# Designing a minibinder for an Allomuricauda GIY-YIG domain

The surface in question belongs to a GIY-YIG domain-containing protein from Allomuricauda. It combines aromatic side chains, several lysines and arginines, and an exposed strand edge, and a 75-residue minibinder lies across it. Nobody has measured binding here: every structure and outcome is a computed prediction.

Target sequence: MKQHITKYRESIDQVKRKIKYDLMDYFKSMDLYKKSNDFQVLQIRDETDLDKLWYNSGFYLILTDYQVNGIDSCSLEYSNYKVIYRGHSYFTKKRVISHLANDTYNSSHSGKGVHYGVCLKMDNSGRNGININQEPYNSWGWMVIVFKMKDSDKLIREQAEVAFDEVFGRPCRSMER

Starting binder: VVTLDPDNLDMTAEELEANFEQIKEIVEGASLEEAFFILDVADDQVDFNPNASEELKAAVHELMLDYQRRYEAAQ

Predicted complex (target, then binder):
């Protein structure tokens, strides 16, 4: 049994490396200023802009034009915007709304027995995360970039996080994968 | 009420397990899409927390995959 488990683990690792290197090549060669059906680049001024986000599985970036502590840990820029967070979800729009407009998301889901505390936080001691509806965050510039990954599973999207971090560096508010 | 917060690494193993027992009940009463979304977030929560046992991580992940299959079959 041990040699079968070792063989399967090695095969899985080979697949993960293949996905990672392919996605690293994609990230190195992509042009976010060129129109593509593969991704969205959206400036977020309010919740009506959040409604335009890709609904399904994806890998996403949250960017701001505000000087955040540690923002230079990730080298990817779009205009004056720098990446502070990367993540993935089976429901990308829902996940990004829960990060950026958490109060709206929880209000829409009241009575479900769950509180989504996934709001993006700027410090470890903060009780409130980022909320584009409230000061000071409503005065910051916000952008979301979504890479559409329909039919992807967690294994594939986790390798997108690894690949992104290897190419650009881990965003300052993202946890290591 | 259960709080889903993948950034909260201070939860103990016992708190994470109690949280999961409540999540199992909540998702039984939710739509397939909402159950799947809850479990997707819960899977991240246990995956990032070093206090979560490997058994708990596997149990949460397997339940998430079960609801994924149910959700996709209903589309």
């Amino acid at each position: 049994m041990k040699q079968h488990i070792t063989k399967y683990r090695e095969s899985i690792d080979q697949v993960k490396r293949k996905i990672k290197y392919d996605l690293m090549d994609y990230f190195k060669s992509m042009d976010l200023y060129k129109k593509s059906n593969d991704f969205q680049v959206l400036q977020i001024r309010d919740e009506t802009d959040l409604d335009k986000l890709w609904y399904n599985s994806g890998f996403y970036l949250i960017l701001t034009d505000y000087q955040v502590n540690g923002i230079d840990s990730c080298s990817l820029e779009y205009s004056n915007y720098k990446v502070i967070y990367r993540g993935h979800s089976y429901f990308t729009k829902k996940r990004v709304i829960s990060h950026l407009a958490n109060d709206t998301y929880n209000s829409s889901h009241s009575g479900k027995g769950v509180h989504y505390g996934v709001c993006l936080k700027m410090d470890n001691s903060g009780r409130n995360g980022i909320n584009i509806n409230q000061e000071p965050y409503n005065s910051w510039g916000w952008m979301v970039i979504v890479f559409k990954m329909k039919d992807s599973d967690k294994l594939i999207r986790e390798q997108a996080e690894v690949a992104f971090d290897e190419v650009f560096g881990r965003p300052c508010r993202s946890m290591e994968r | 009420v259960v709080t889903l917060d993948p950034d909260n690494l201070d939860m103990t193993a016992e708190e994470l397990e109690a949280n999961f027992e409540q999540i199992k009940e909540i998702v039984e009463g939710a739509s397939l899409e909402e159950a799947f979304f809850i479990l997707d977030v819960a899977d991240d929560q246990v995956d990032f927390n070093p206090n979560a046992s490997e058994e708990l991580k596997a149990a949460v992940h397997e339940l998430m995959l079960d609801y994924q299959r149910r959700y996709e079959a209903a589309q």

The binder's short N-terminal strand pairs with target G113, H115 and G117. Its second helix runs past target Y90, F91, R95 and K154, and its third also reaches Y90 and F91. Each candidate adds mutations to the incumbent, the best design so far, and is compared with it.

## T3D+A18R+Q68E

What do charges in the strand and the first and third helices do?

Prediction: The effect is neutral, and the starting design stays. Binder D3 hydrogen-bonds to target H115, which threonine only grazed. Binder E68 still rests against target Y90 but lacks glutamine's hydrogen bond to it, so gain and loss may cancel. Position 18 has no lasting target contact either way.

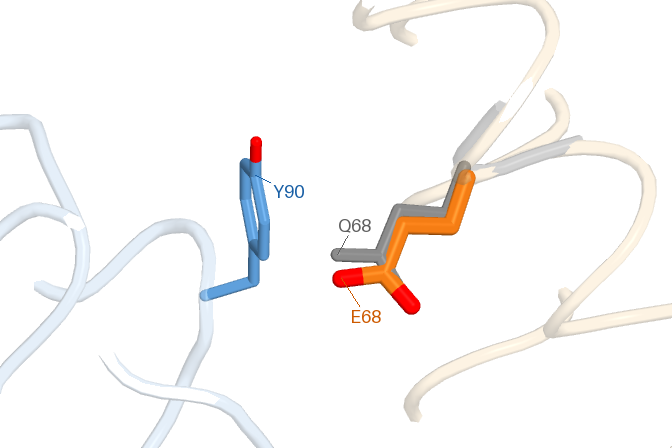
Q68E beside target Y90, with the old side chain gray, the new one orange and target residues blue. These views use one predicted model apiece and draw its polar contacts as dashes; the text follows the consensus of the predictions, so the two can differ.

## L9Y+V41L

How do larger side chains fare in the first loop and second helix?

Prediction: The effect is positive, making this the incumbent. Binder Y9 lies against target M175, as leucine did. Binder L41 keeps valine's contact with target R95 and also reaches Y116, while binder V1 and T3 settle against target V114 and H115. Fuller nonpolar packing is a plausible reason, though neither mutation is tested alone.

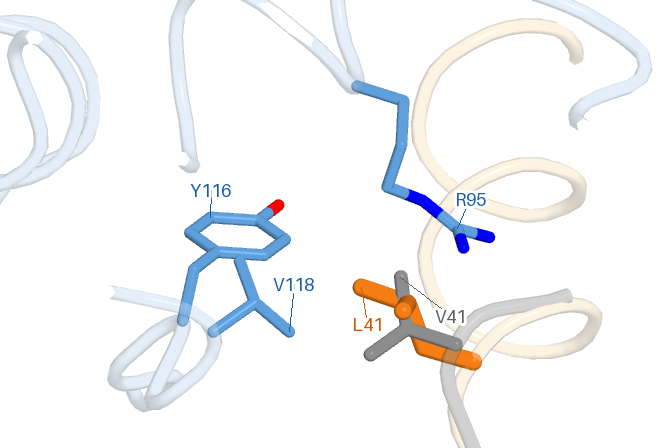
V41L with target R95, Y116 and V118.

## D7N+F37N+D40P

What follows from a loop amide, plus asparagine and proline in the second helix?

Prediction: A large negative effect results. Binder F37 nestled among target F91, K94, R95, Y105 and Y116; the smaller asparagine only hydrogen-bonds to K94 and touches H109. Binder P40 gives up aspartate's salt bridges to target R95 and K154, and proline tends to disrupt helices. Binder N7 loosens its contact with target M175, and the whole binder repositions.

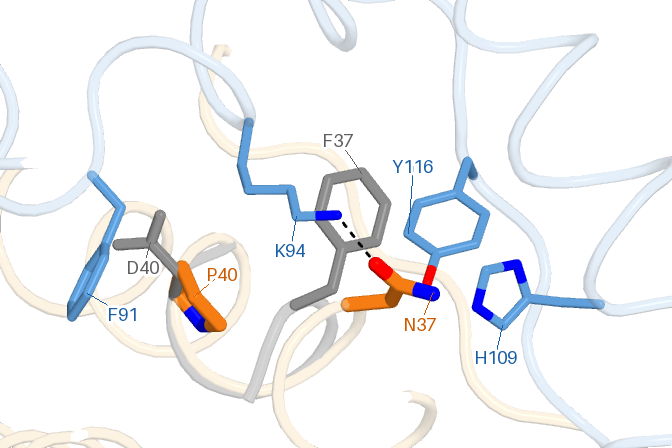
F37N and D40P near target F91, K94, H109 and Y116, with the old binder overlaid on the new pose.

## L4R+D40M

What if a strand leucine gains a charge and a helix aspartate loses one?

Prediction: The effect is negative. Binder L4 lay against target V114 and Y116 and made backbone hydrogen bonds to H115 and G117. Arginine instead bonds to target Y85, near the positive R95. Binder M40 touches target Y90 and F91 but cannot form salt bridges. The binder moves, and its V2 also loses its strand pairing.

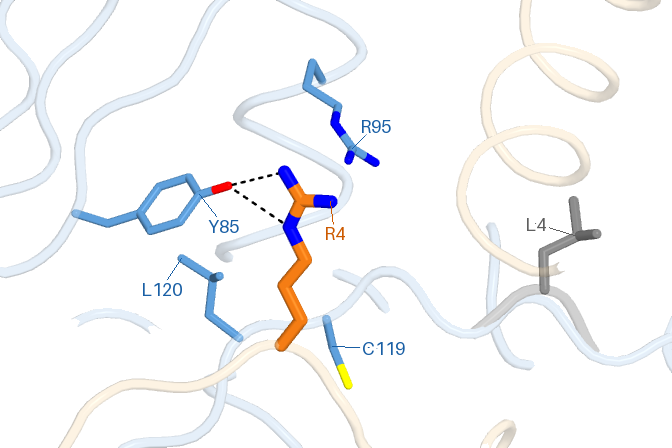
L4R near target Y85 and R95, with the old binder overlaid on the new pose.

## L4A+D7M+Q68V

How do nonpolar replacements in the strand, first loop and third helix compare?

Prediction: They have a strongly negative effect. Binder A4 holds no stable target contact, and V2 again comes unpaired as the binder shifts. Binder M7 leaves target M175, and V68 only brushes target Y90. Leucine's bulk at position 4 may help seat the strand, although the other mutations could contribute.

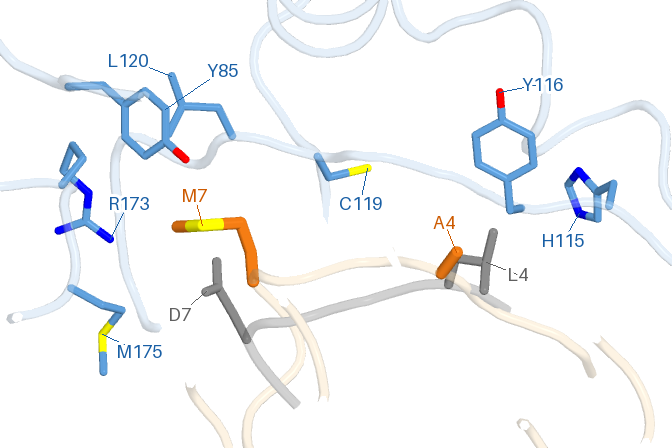
L4A and D7M with target Y85, H115, Y116, C119 and M175.

## F36L+D40E

What comes of a smaller hydrophobe and a longer acid in the second helix?

Prediction: This pair has a positive effect and becomes the incumbent. Binder L36 preserves phenylalanine's contacts with target Y90 and F91, so a ring seems dispensable here. Aspartate at binder position 40 paired with target R95 and K154; glutamate forms a salt bridge with R157, hydrogen-bonds to the Y90 backbone and lies against S89 and K154. Its extra reach may explain the gain, though it is not isolated.

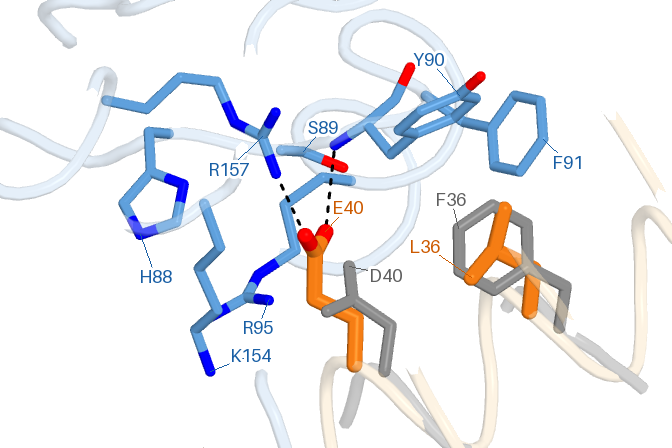
D40E and F36L with target S89, Y90, F91, R95, K154 and R157.

## E34H+I38F

What happens with rings on neighboring turns of the second helix?

Prediction: The outcome is negative. Binder H34 touches target H109, whereas glutamate lay against K112. Binder F38 meets target V114 and Y116, just as isoleucine did. Elsewhere, binder T3 and D5 lose strand-side contacts and D47 loses its salt bridge to target R177. The rings may disturb the fit without adding much.

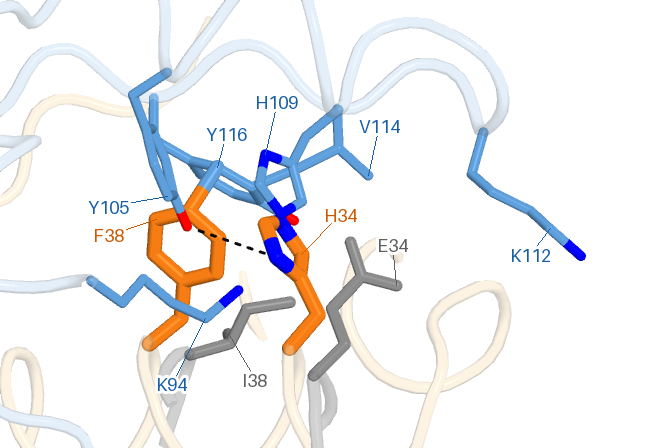
E34H and I38F with target H109, K112, V114 and Y116.

## F37Y+F48R+M64K

What do an added hydroxyl and new basic residues in the helices bring?

Prediction: Their effect is positive, and the incumbent now carries them. Binder Y37 retains phenylalanine's packing and adds hydrogen bonds to target S98 and the K94 backbone. Binder E40 gains a hydrogen bond to target S89 and a salt bridge to R95. The other mutations look less helpful: binder R48 trades packing against target R177 for like-charge proximity to R95 and R177, and K64 meets target K154 more faintly than methionine. Tyrosine is the likeliest contributor, but that is an inference.

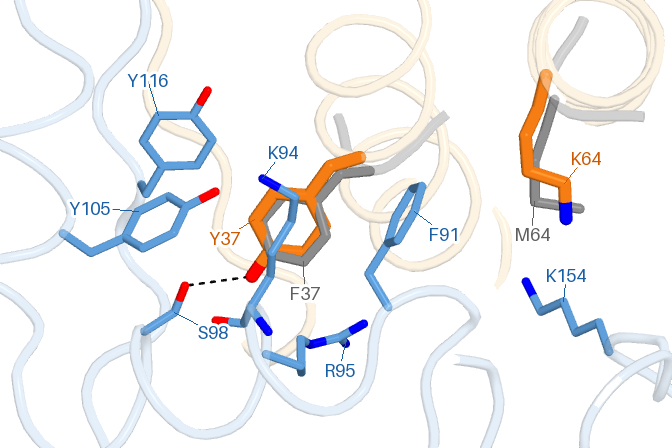
F37Y and M64K with target F91, K94, R95, S98, Y105, Y116 and K154.

## I38V+L41R

How does the second helix respond to a shorter hydrophobe and an arginine?

Prediction: The effect comes out negative. Binder V38 keeps target V114 but no longer reaches Y116. Binder R41 retains leucine's contacts and hydrogen-bonds to the target G117 backbone, yet puts a positive charge beside R95. Binder E40 and D44 both lose their salt bridges to that arginine, which suggests electrostatic interference.

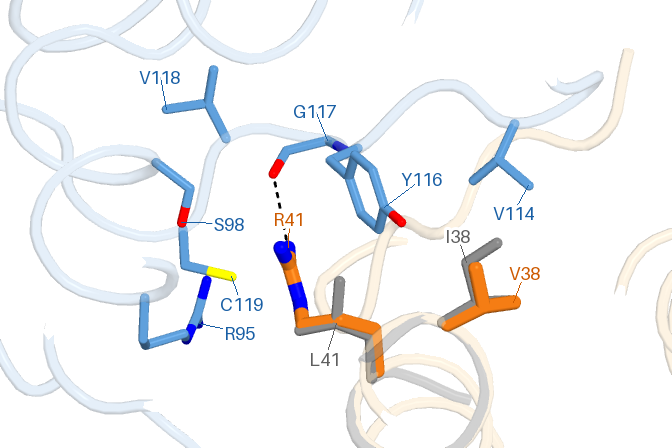
L41R and I38V with target R95, V114, Y116 and G117.

## I26V+E33L+L36K

What about trimming the first helix and rearranging charge on the second?

Prediction: The effect is strongly negative, and the binder cannot be placed reliably, so its new contacts are unknown. In the incumbent, binder I26 touches target G113 and V114, E33 hydrogen-bonds to Y55 and forms a salt bridge with K94, and L36 covers Y90 and F91. Disturbing any of these could be responsible.

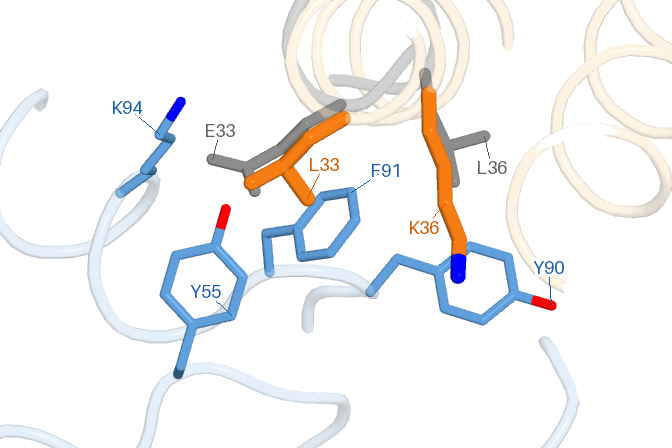
E33L and L36K with target Y55, Y90, F91 and K94.

## K64D+E72A

What do a charge reversal and an alanine do in the third helix?

Prediction: Together they have a negative effect. Binder A72 lacks glutamate's hydrogen bond to target Y90. Position 64 stays marginal, grazing target Y90 instead of K154. The salt bridges from binder E40 to target R157 and from binder D47 to target K154 also vanish, for reasons the local contacts do not reveal.

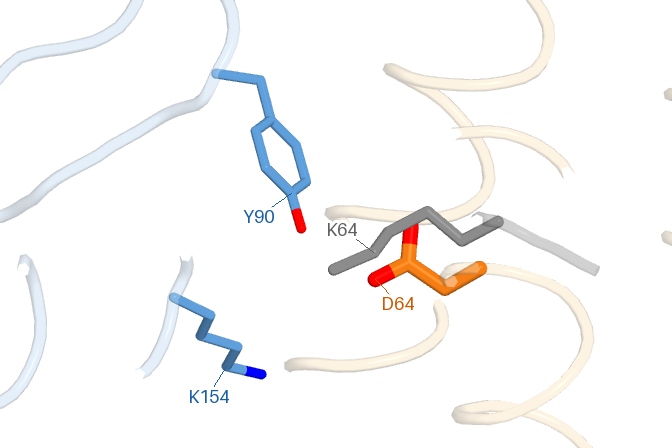
K64D near target Y90 and K154.

## R48L+Y71F

What changes with less polar residues in the second and third helices?

Prediction: The effect is essentially nil, and the incumbent stands. Binder L48 removes the positive charge near target R95 and R177 but makes no lasting contact. Binder F71 sits against target Y90 and F91 just as tyrosine does, suggesting that the hydroxyl matters little.

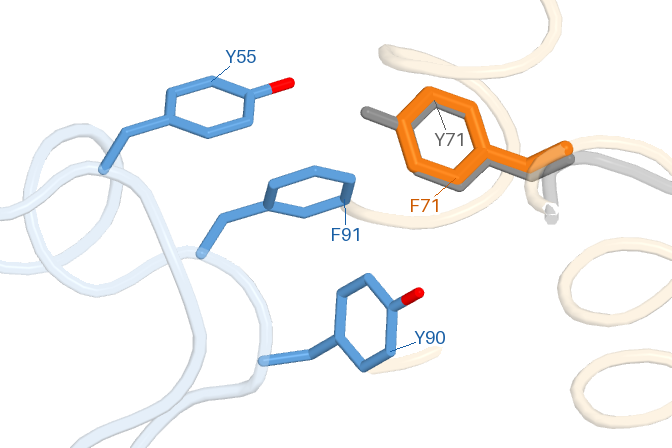
Y71F with target Y55, Y90 and F91.

## Y9M+E40K

Where do a loop methionine and a second-helix charge reversal lead?

Prediction: They lead to a large negative effect. Binder M9 loses tyrosine's contact with target M175. Binder K40 still touches target Y90, but forfeits glutamate's hydrogen bonds and its salt bridges to R95 and R157, leaving a positive charge near R157. This fits a preference for an acid at position 40.

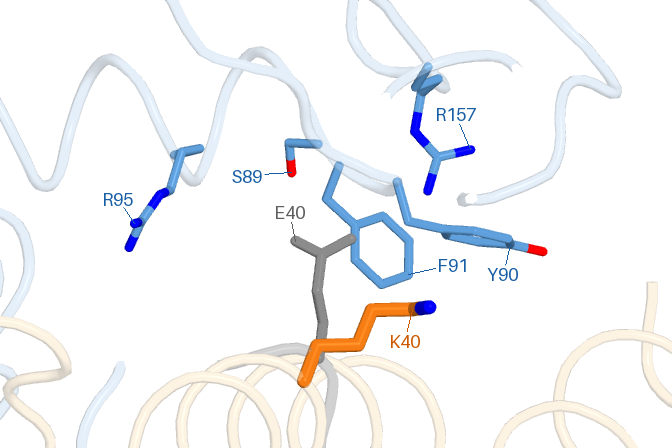
E40K with target S89, Y90, F91, R95 and R157.

## L41E+D47Y

What if the second helix gains an acid in one place and swaps another for tyrosine?

Prediction: The effect is sharply negative. Binder E41 keeps leucine's contacts and forms a salt bridge with target R95, but binder E40 loses its own, so the acids may compete. Binder Y47 only skims target K154 and E158, giving up aspartate's salt bridge to K154. Partly burying a charge at position 41 could also be costly.

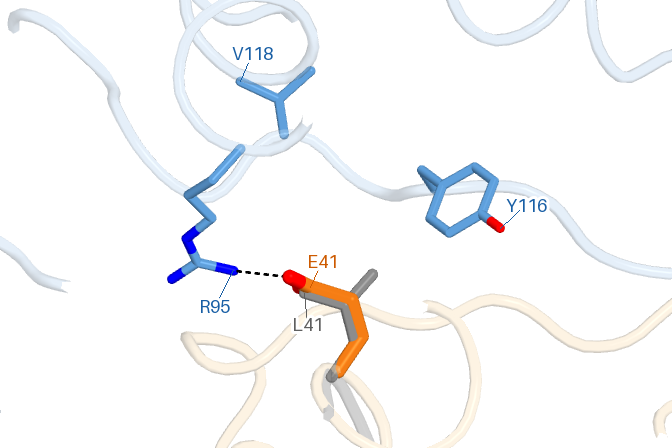
L41E with target R95, Y116 and V118.

## L4Y+E34Q

How do a tyrosine in the strand and a glutamine in the second helix fare?

Prediction: Their combined effect is strongly negative. Binder Y4 makes backbone hydrogen bonds to target G117 and V118 instead of H115 and G117, and loses leucine's contact with V114. Binder V2 lets go of target G113, while Q34 moves from target K112 to H109. The ring may be pushing the strand out of register.

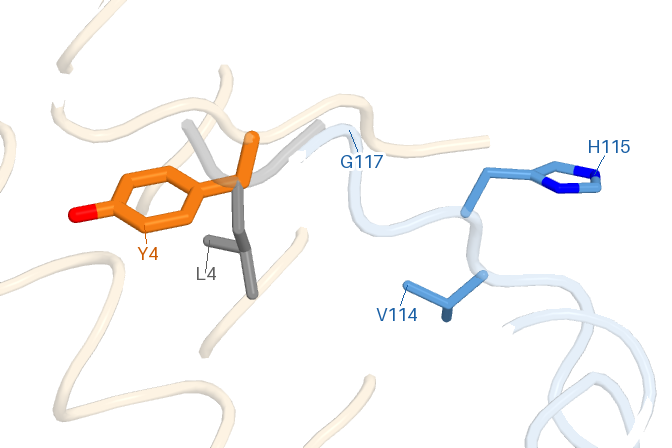
L4Y with target V114, H115 and G117.

## What this target wants

The best design carries L9Y+F36L+F37Y+D40E+V41L+F48R+M64K. Its predicted effect relative to the start is strongly positive, and its interface is modelled with confidence.

Final binder: VVTLDPDNYDMTAEELEANFEQIKEIVEGASLEEALYILELADDQVDRNPNASEELKAAVHELKLDYQRRYEAAQ

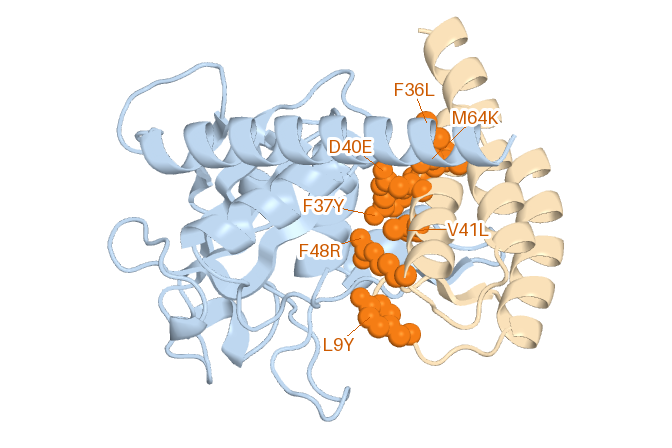
The final complex, with the target pale blue, the binder pale orange and side chains that differ from the start as orange spheres.

Because mutations always arrive in groups, preferences at single positions remain inferences. The predictions favor a binder strand paired with target G113, H115 and G117, with leucine at position 4; candidates with smaller, charged or aromatic replacements all fall behind.

On the binder's second helix, they favor an aromatic residue at 37, preferably a tyrosine reaching target S98 and the K94 backbone. They also favor aliphatic residues at 38 and 41 against target Y116, and an acid at 40, preferably glutamate, facing target R95 and R157. Acids at binder 33, 43, 44 and 47 complement target K94, R95 and K154. Target Y90 and F91 take nonpolar cover from binder 36 and 71, while binder 48 appears tolerant.

The changes to avoid, by these predictions, are disturbing the strand pairing, shrinking the ring at 37, removing the acid at 40 and placing either charge at 41.